# A Minibinder Against a Phage Tail Protein

A proline lay in the middle of the site, part of a strand yet lacking the backbone NH that strands use for pairing. Valines and a leucine surrounded it, with glutamates and the end of a helix nearby. The target was a phage tail protein from the Klebsiella/Raoultella group, or possibly one domain of it, and the binder was an 81-residue miniprotein.

Target sequence: MSFTIKKKVTPIKVYHTLQGAAIAGDSEEISVVYEVTSILSLSDLVGVAEYTVTPEGAAMSGRGELPFVYSGTGNPLEEAEKELKEGLL

Starting binder: GRYTAELWVYPNGKLFALIRDSNGRVVAPARLELKDKDAEEVVAAFEFIANGKLYKVKLRFDVSNADPDSINRFRSTFELN

Here is the predicted structure of the unmutated complex.
């Protein structure tokens, strides 16, 4: 399950060969794909889900977690996605 | 026993809390009551039942590093006698 949000972000360039020196980049608006990928735990209808965060053009996705309340029926991934959308908007 | 309280802070200001036992399992039921909040600290009271006994604990969470555009998780570990 996934959805896309356009976000205004300010990237940072990190120069690992310069002992981690960093320069702030310009603000940009990019599309970011969020995808709930798994249920890490589900006990007594309280769940924790894992999701990925993928800015357009990213070589690697970010990762996050969120809690949610499962209704007890249906696909818990869909319920976690709904909670993620609502919590981000 | 050792327990971990997790406080989740959403960009829209929503709070969600859960408590895990030493095996990582969620302890339910639990009730969260916000006592105080500023840019650096959240103070919350937790009421929950473990092993048939009601517990009430007040915990402080350092939220000074929260990213306002992300869902953040903060932890506080405590012992029960």
């Amino acid at each position: 399950m996934s959805f896309t949000i356009k976000k205004k972000v300010t990237p940072i360039k990190v120069y690992h060969t310069l002992q981690g020196a960093a320069i702030a980049g310009d603000s940009e608006e990019i599309s970011v794909v969020y995808e709930v990928t798994s249920i890490l735990s589900l006990s007594d209808l309280v769940g924790v889900a894992e999701y990925t965060v993928t800015p357009e053009g990213a070589a690697m996705s970010g990762r996050g977690e969120l809690p949610f309340v499962y209704s007890g029926t249906g696909n818990p991934l869909e319920e976690a996605e709904k909670e993620l959308k609502e919590g981000l908007l | 026993g050792r327990y971990t309280a997790e406080l989740w802070v959403y960009p829209n200001g929503k709070l969600f809390a859960l408590i895990r036992d030493s095996n990582g399992r969620v302890v339910a039921p639990a009730r969260l009551e916000l006592k105080d909040k500023d840019a650096e600290e959240v103070v919350a009271a937790f009421e929950f039942i473990a092993n048939g006994k009601l517990y009430k604990v007040k915990l402080r969470f350092d939220v000074s590093n929260a990213d306002p555009d992300s869902i953040n998780r903060f932890r506080s570990t405590f012992e029960l006698n």

Nothing here was measured: every structure was modelled, and every effect came from a computed assessment of the interface. Each mutant was made from, and compared with, the best design so far, called the template. All mutations were in the binder.

## The first two strands and their connecting loop

W8E replaced a tryptophan in strand 1 that rested against target V48, E65, L66 and P67, the central proline. The prediction was a worse binder, and the mutant could not be placed reliably. Glutamate probably removed a broad nonpolar surface while bringing negative charge close to target E65.

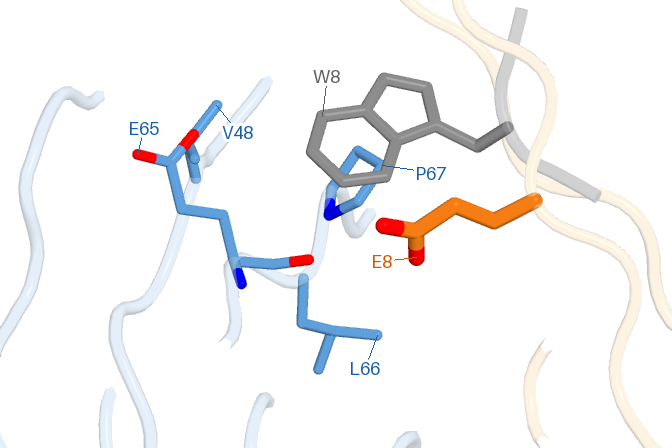
W8E beside target V48, E65, L66 and P67, with the old side chain gray, the new one orange and target residues blue. These views use one predicted model apiece and draw its polar contacts as dashes; the description keeps to bonds found in a majority of the models.

Y10S shortened a tyrosine that touched target G87 and hydrogen-bonded to E83 and the P67 backbone. The modelled interface became neither stronger nor weaker. Serine kept only the G87 contact, which binder P11 now shared. The tyrosine's hydrogen bonds apparently brought little net benefit.

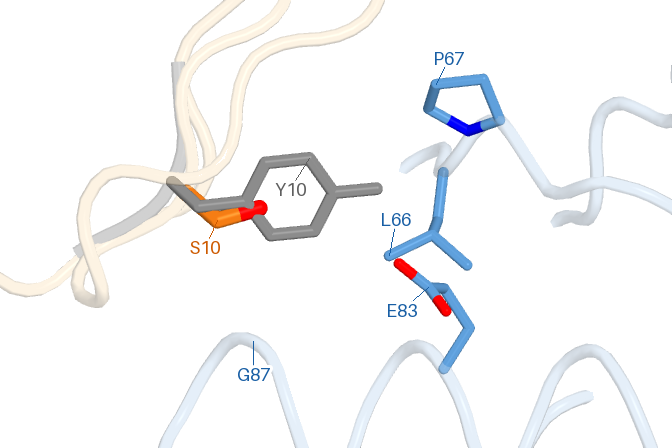
Y10S with target L66, P67, E83 and G87.

P11W enlarged a loop proline that leaned on target L88. Predicted binding dropped, and no trustworthy arrangement emerged. Tryptophan may have been too bulky beside the helix, or the loop may have needed proline's rigidity.

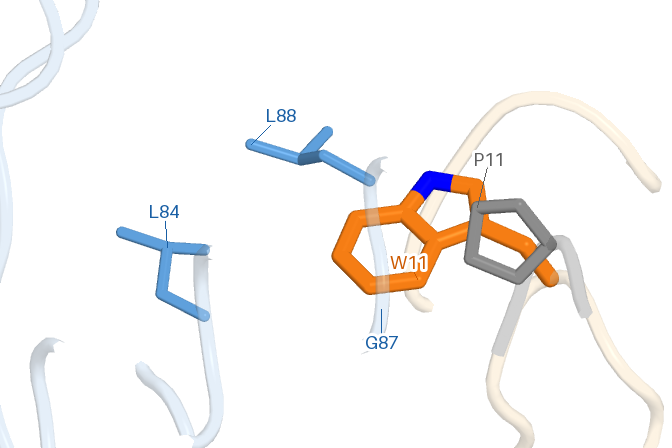
P11W with target L84, G87 and L88.

F16L altered a strand 2 phenylalanine lying across target V46, P67 and V69. Its computed effect was to reduce binding, leaving the binder's position uncertain. Since leucine is also hydrophobic, the ring's size and flat shape probably mattered.

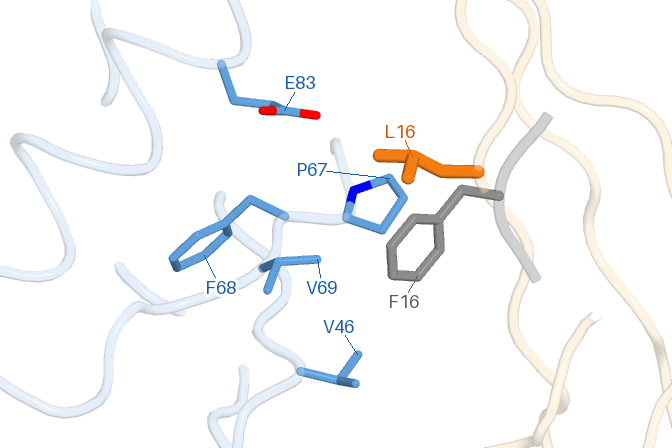
F16L with target V46, P67, F68, V69 and E83.

W8K+N12Y+K14H+R20S changed the tryptophan along with N12, which touched target G87 and hydrogen-bonded to the E86 backbone. K14 had formed a salt bridge with target E83, while R20 only grazed target S41 and V48. The mutant was predicted to be a weaker binder and had no dependable placement. Losing W8 was a plausible cause, given W8E, but the effects could not be separated.

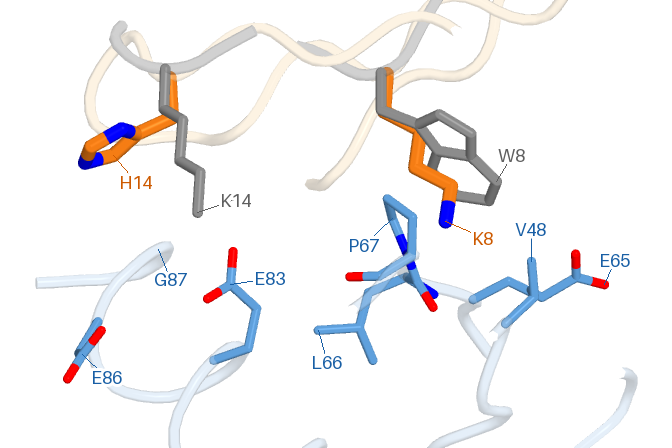
W8K and K14H, with the mutant laid onto the template's pose, near target V48, E65, L66, P67, E83, E86 and G87.

## The outer loops and neighbouring strands

D69S changed a loop aspartate that brushed target K7. No change in binding was predicted. The serine's backbone hydrogen-bonded to K7, and binder F16 reached target F68, but these additions brought no clear benefit. The starting design remained the template.

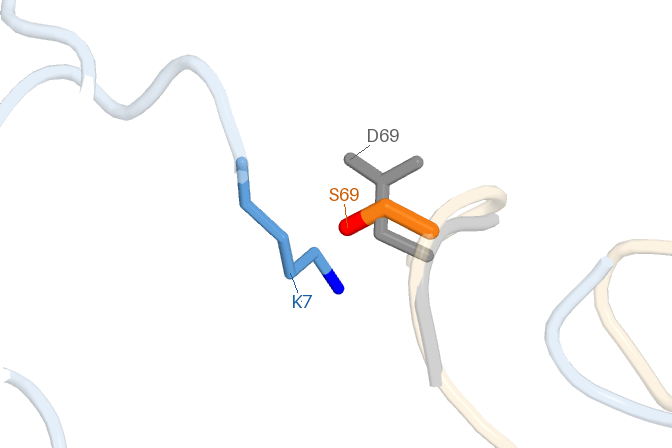
D69S beside target K7.

N12Q+F16V+L18Q+R73Y altered N12 at the target helix and F16 on the hydrophobic patch. It also replaced L18, which skimmed target V46, V48 and P67, and R73, which paired with target E65. The computed interface became weaker, with no reliable geometry. Shrinking F16 again was a likely contributor, although the lost salt bridge or the other mutations could also have mattered.

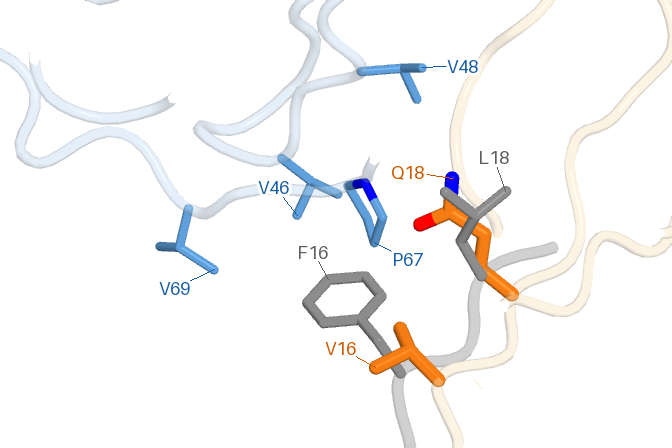
F16V and L18Q with target V46, V48, P67 and V69.

P29Y replaced a strand 3 proline that had no steady contact with the target. Predicted binding rose, and this mutant became the template. The tyrosine settled against target V46 and V69, probably extending the nonpolar cover provided by F16. Elsewhere, binder R31 took over from K14 as the partner of target E83, binder I71 met target Y51, and the backbone of binder V26 hydrogen-bonded to target S43.

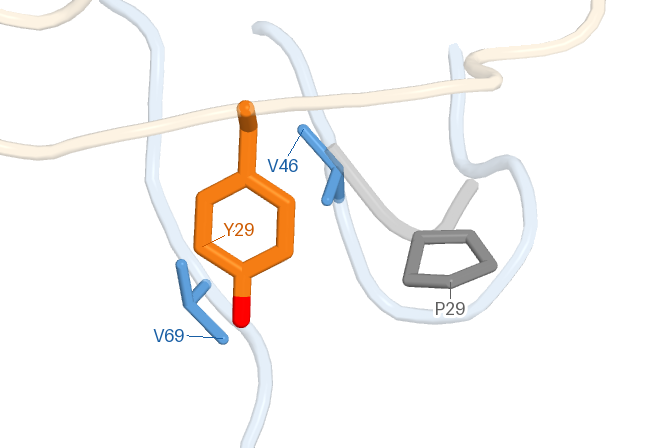
P29Y with target V46 and V69, the earlier binder laid onto the mutant's pose.

N65D put a charge on a loop position without a lasting target contact. In the model, it left binding as it was and was not kept. The aspartate likewise found no partner on the target.

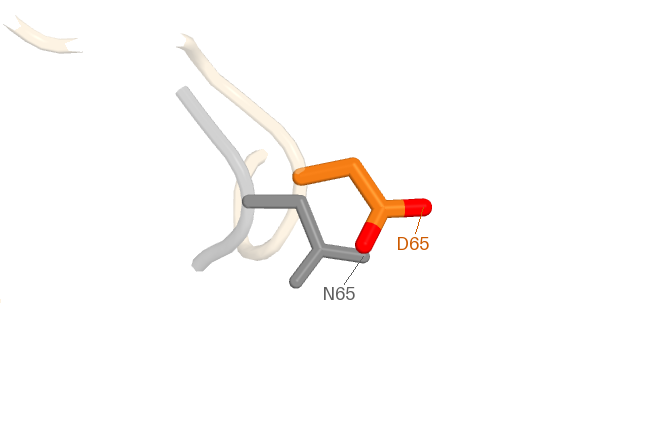
N65D, with no target residue close enough to be drawn.

A39V enlarged another loop residue that made no steady contact. The mutant was expected to be about as good a binder as the template, which was retained. The added nonpolar bulk apparently had no target surface to cover.

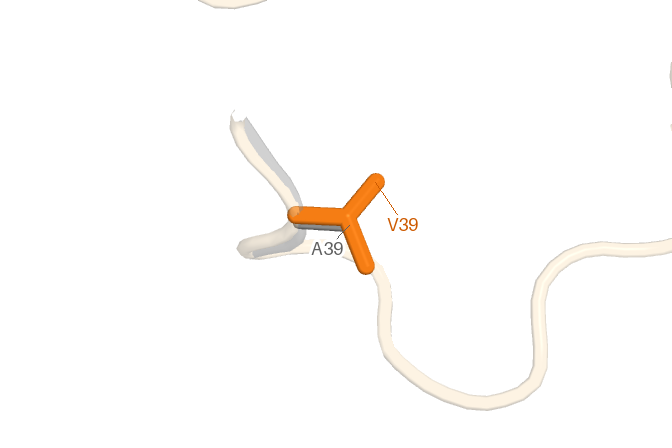
A39V, with no target residue near enough to show.

Y29E exchanged the ring lying over target V46 and V69 for a carboxylate. The model gave a worse binder. Glutamate still touched V46 but lost V69, and a hydrogen bond from binder Y10 to target E83 did not compensate. A charged group was probably a poor cover for valines.

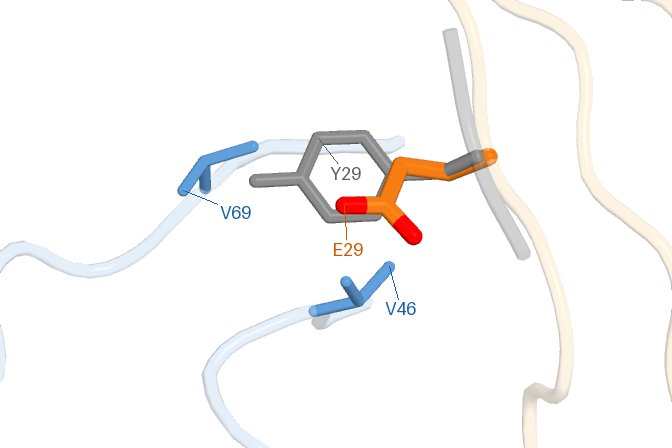
Y29E with target V46 and V69.

R73K swapped the strand 6 arginine paired with target E65 for another cation. Predicted interface strength was essentially unchanged, and the template stood. Lysine preserved the salt bridge, suggesting that either positive side chain would serve. Binder R20 gained a hydrogen bond to target S41 and binder V26 nestled against target S43, while W8 lost touch with E65.

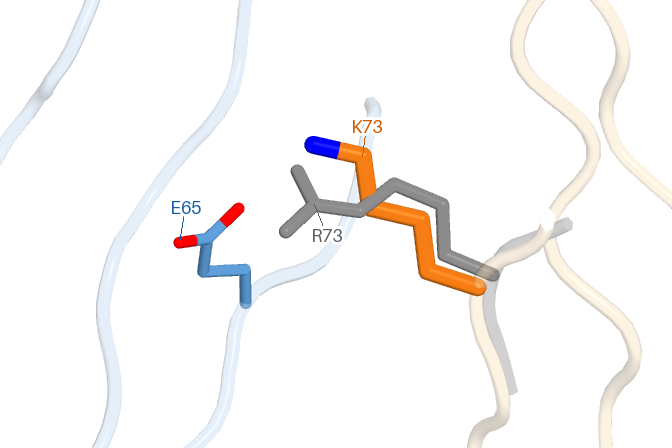
R73K beside target E65.

## The hydrophobic patch and its polar rim

N12L+L18F+R20S+V26Y removed the asparagine bonded to the target E86 backbone and changed L18 and R20, which had only glancing contacts. It also enlarged V26, which touched target V46 and made a backbone hydrogen bond to S43. Computed binding dropped sharply, and no credible complex was found. The added rings may have crowded the area around V46, or the lost asparagine bond may have mattered, but neither explanation was tested alone.

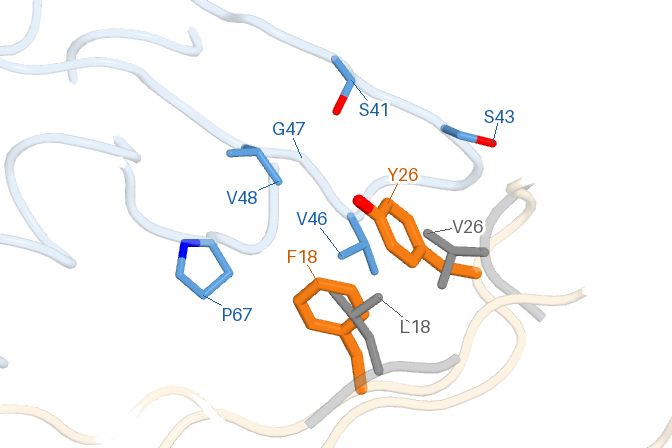
V26Y and L18F with target S41, S43, V46, G47, V48 and P67.

Y10F removed the hydroxyl from a tyrosine whose only steady contact in this template was target G87. The predicted effect was to boost binding, and the mutant became the template. Phenylalanine lay against target L66 and P67 as well as G87, and binder V26 drew up against target S43. Without a hydroxyl to accommodate, the ring could probably sit more snugly. This also fitted Y10S, which had shed the tyrosine's hydrogen bonds without gaining such packing.

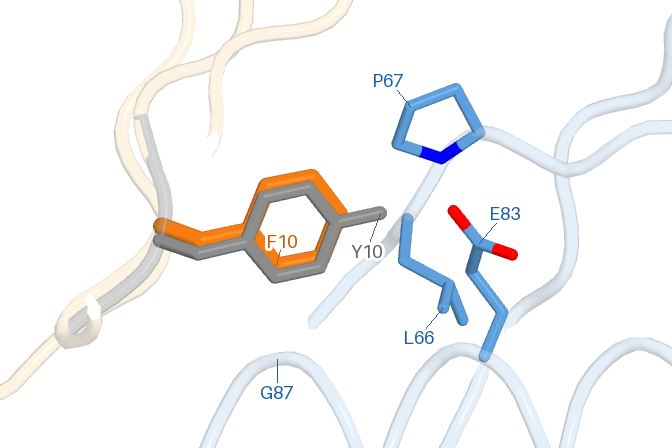
Y10F with target L66, P67, E83 and G87.

K56R changed a strand 5 lysine with no persistent target contact. It left an equally good binder in the prediction and was not adopted. Arginine made no steady contact either, and a salt bridge between binder R25 and target D44 disappeared at little apparent cost.

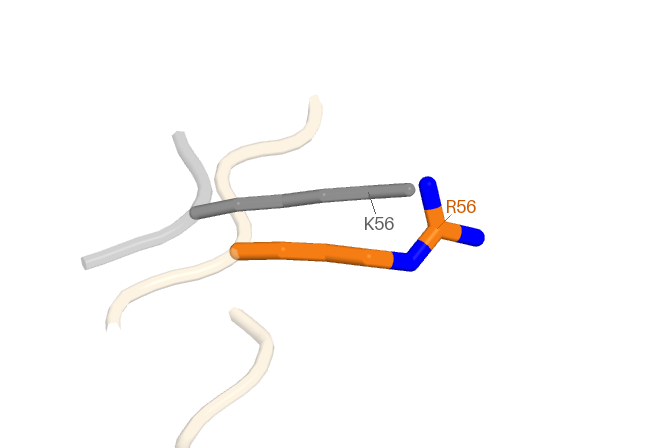
K56R, with no target residue within drawing range.

E6S+V43T+N65D+R73K combined three mutations at positions lacking steady contacts with a change to the arginine paired with target E65. The prediction was a better binder, and all four were carried forward. K73 both lay against E65 and kept the salt bridge, while S6, T43 and D65 still made no steady contact. New hydrogen bonds joined binder W8 to the target E65 backbone, R20 to target S41, and the D69 backbone to target K7. N65D and R73K had each been neutral on an earlier template, so no single mutation could be credited.

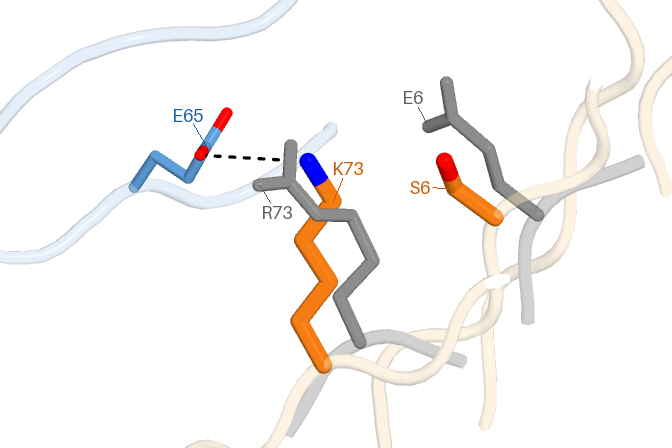
R73K and E6S, with target E65 drawn.

F10Y+V26I+Y29F+N72S restored the hydroxyl to the ring touching target L66, P67 and G87. It also altered V26 beside target S43 and V46, Y29 over target V46 and V69, and N72, which had no steady partner. The modelled interface became weaker. Y10 hydrogen-bonded to target E83 but gave up L66 and P67, I26 lost S43, and F29 kept the valine contacts. Binder N12 lost a backbone bond to target G87, and I71 left target Y51. Reversing Y10F probably contributed, though the other mutations may have shared the cost.

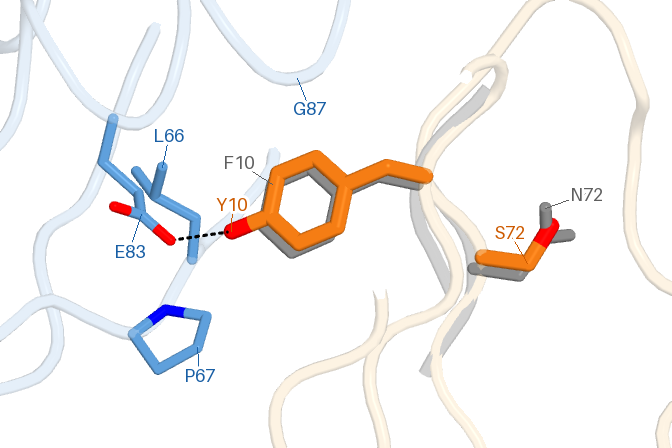
F10Y and N72S with target L66, P67, E83 and G87.

P11A+F16N+R31L+D69E replaced the proline against target L88, the ring over target V46, P67, F68 and V69, the arginine paired with target E83, and the aspartate whose backbone bonded to target K7. Predicted binding fell steeply, with no convincing placement. A small polar residue at position 16 was a likely liability, given F16L, but its share could not be isolated.

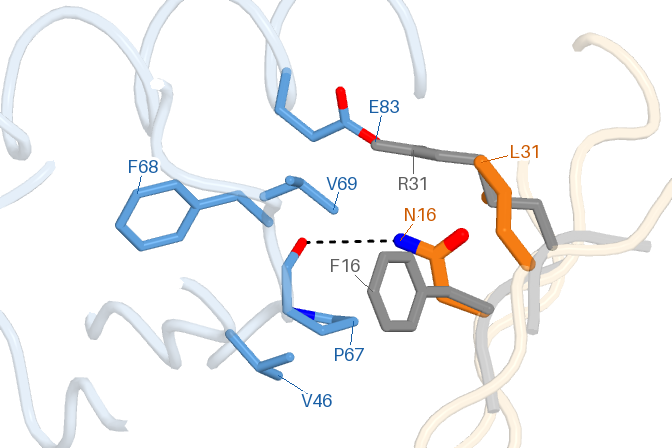
F16N and R31L with target V46, P67, F68, V69 and E83.

## The interface as a whole

The best design carried E6S+Y10F+P29Y+V43T+N65D+R73K. It was predicted to bind far better than the starting design, with a confidently modelled interface.

Final binder: GRYTASLWVFPNGKLFALIRDSNGRVVAYARLELKDKDAEEVTAAFEFIANGKLYKVKLRFDVSDADPDSINKFRSTFELN

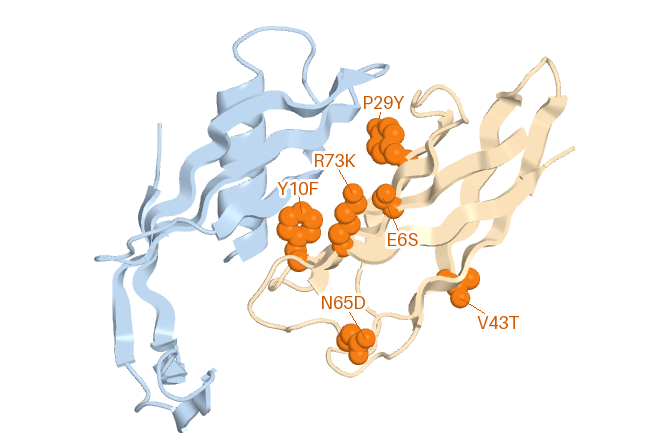
The final complex, with the target pale blue, the binder pale orange and side chains that differ from the start as orange spheres.

The predictions favored aromatic cover for the target's nonpolar strand surface. Binder W8 lay over V48, L66 and P67, F16 spanned V46, P67, F68 and V69, and Y29 extended the cover across V46 and V69. At position 10, beside target L66, P67 and G87, phenylalanine was preferred to tyrosine despite the latter's capacity for hydrogen bonding.

Around this core, the best model kept P11 against target L88 and N12 bonded to the backbone at the helix end. Positive side chains at binder positions 31 and 73 met target E83 and E65, with lysine or arginine serving at 73. Binder V26 lay against target S43 and V46, and R20 bonded to target S41. Support for N12, R20, V26 and R31 came only from contacts and combined mutants.

The predictions argued against glutamate at binder positions 8 and 29, a smaller side chain at 16, and tryptophan at 11. Single mutations away from the interface made little difference, and an added hydrogen bond was not in itself a sign of stronger predicted binding.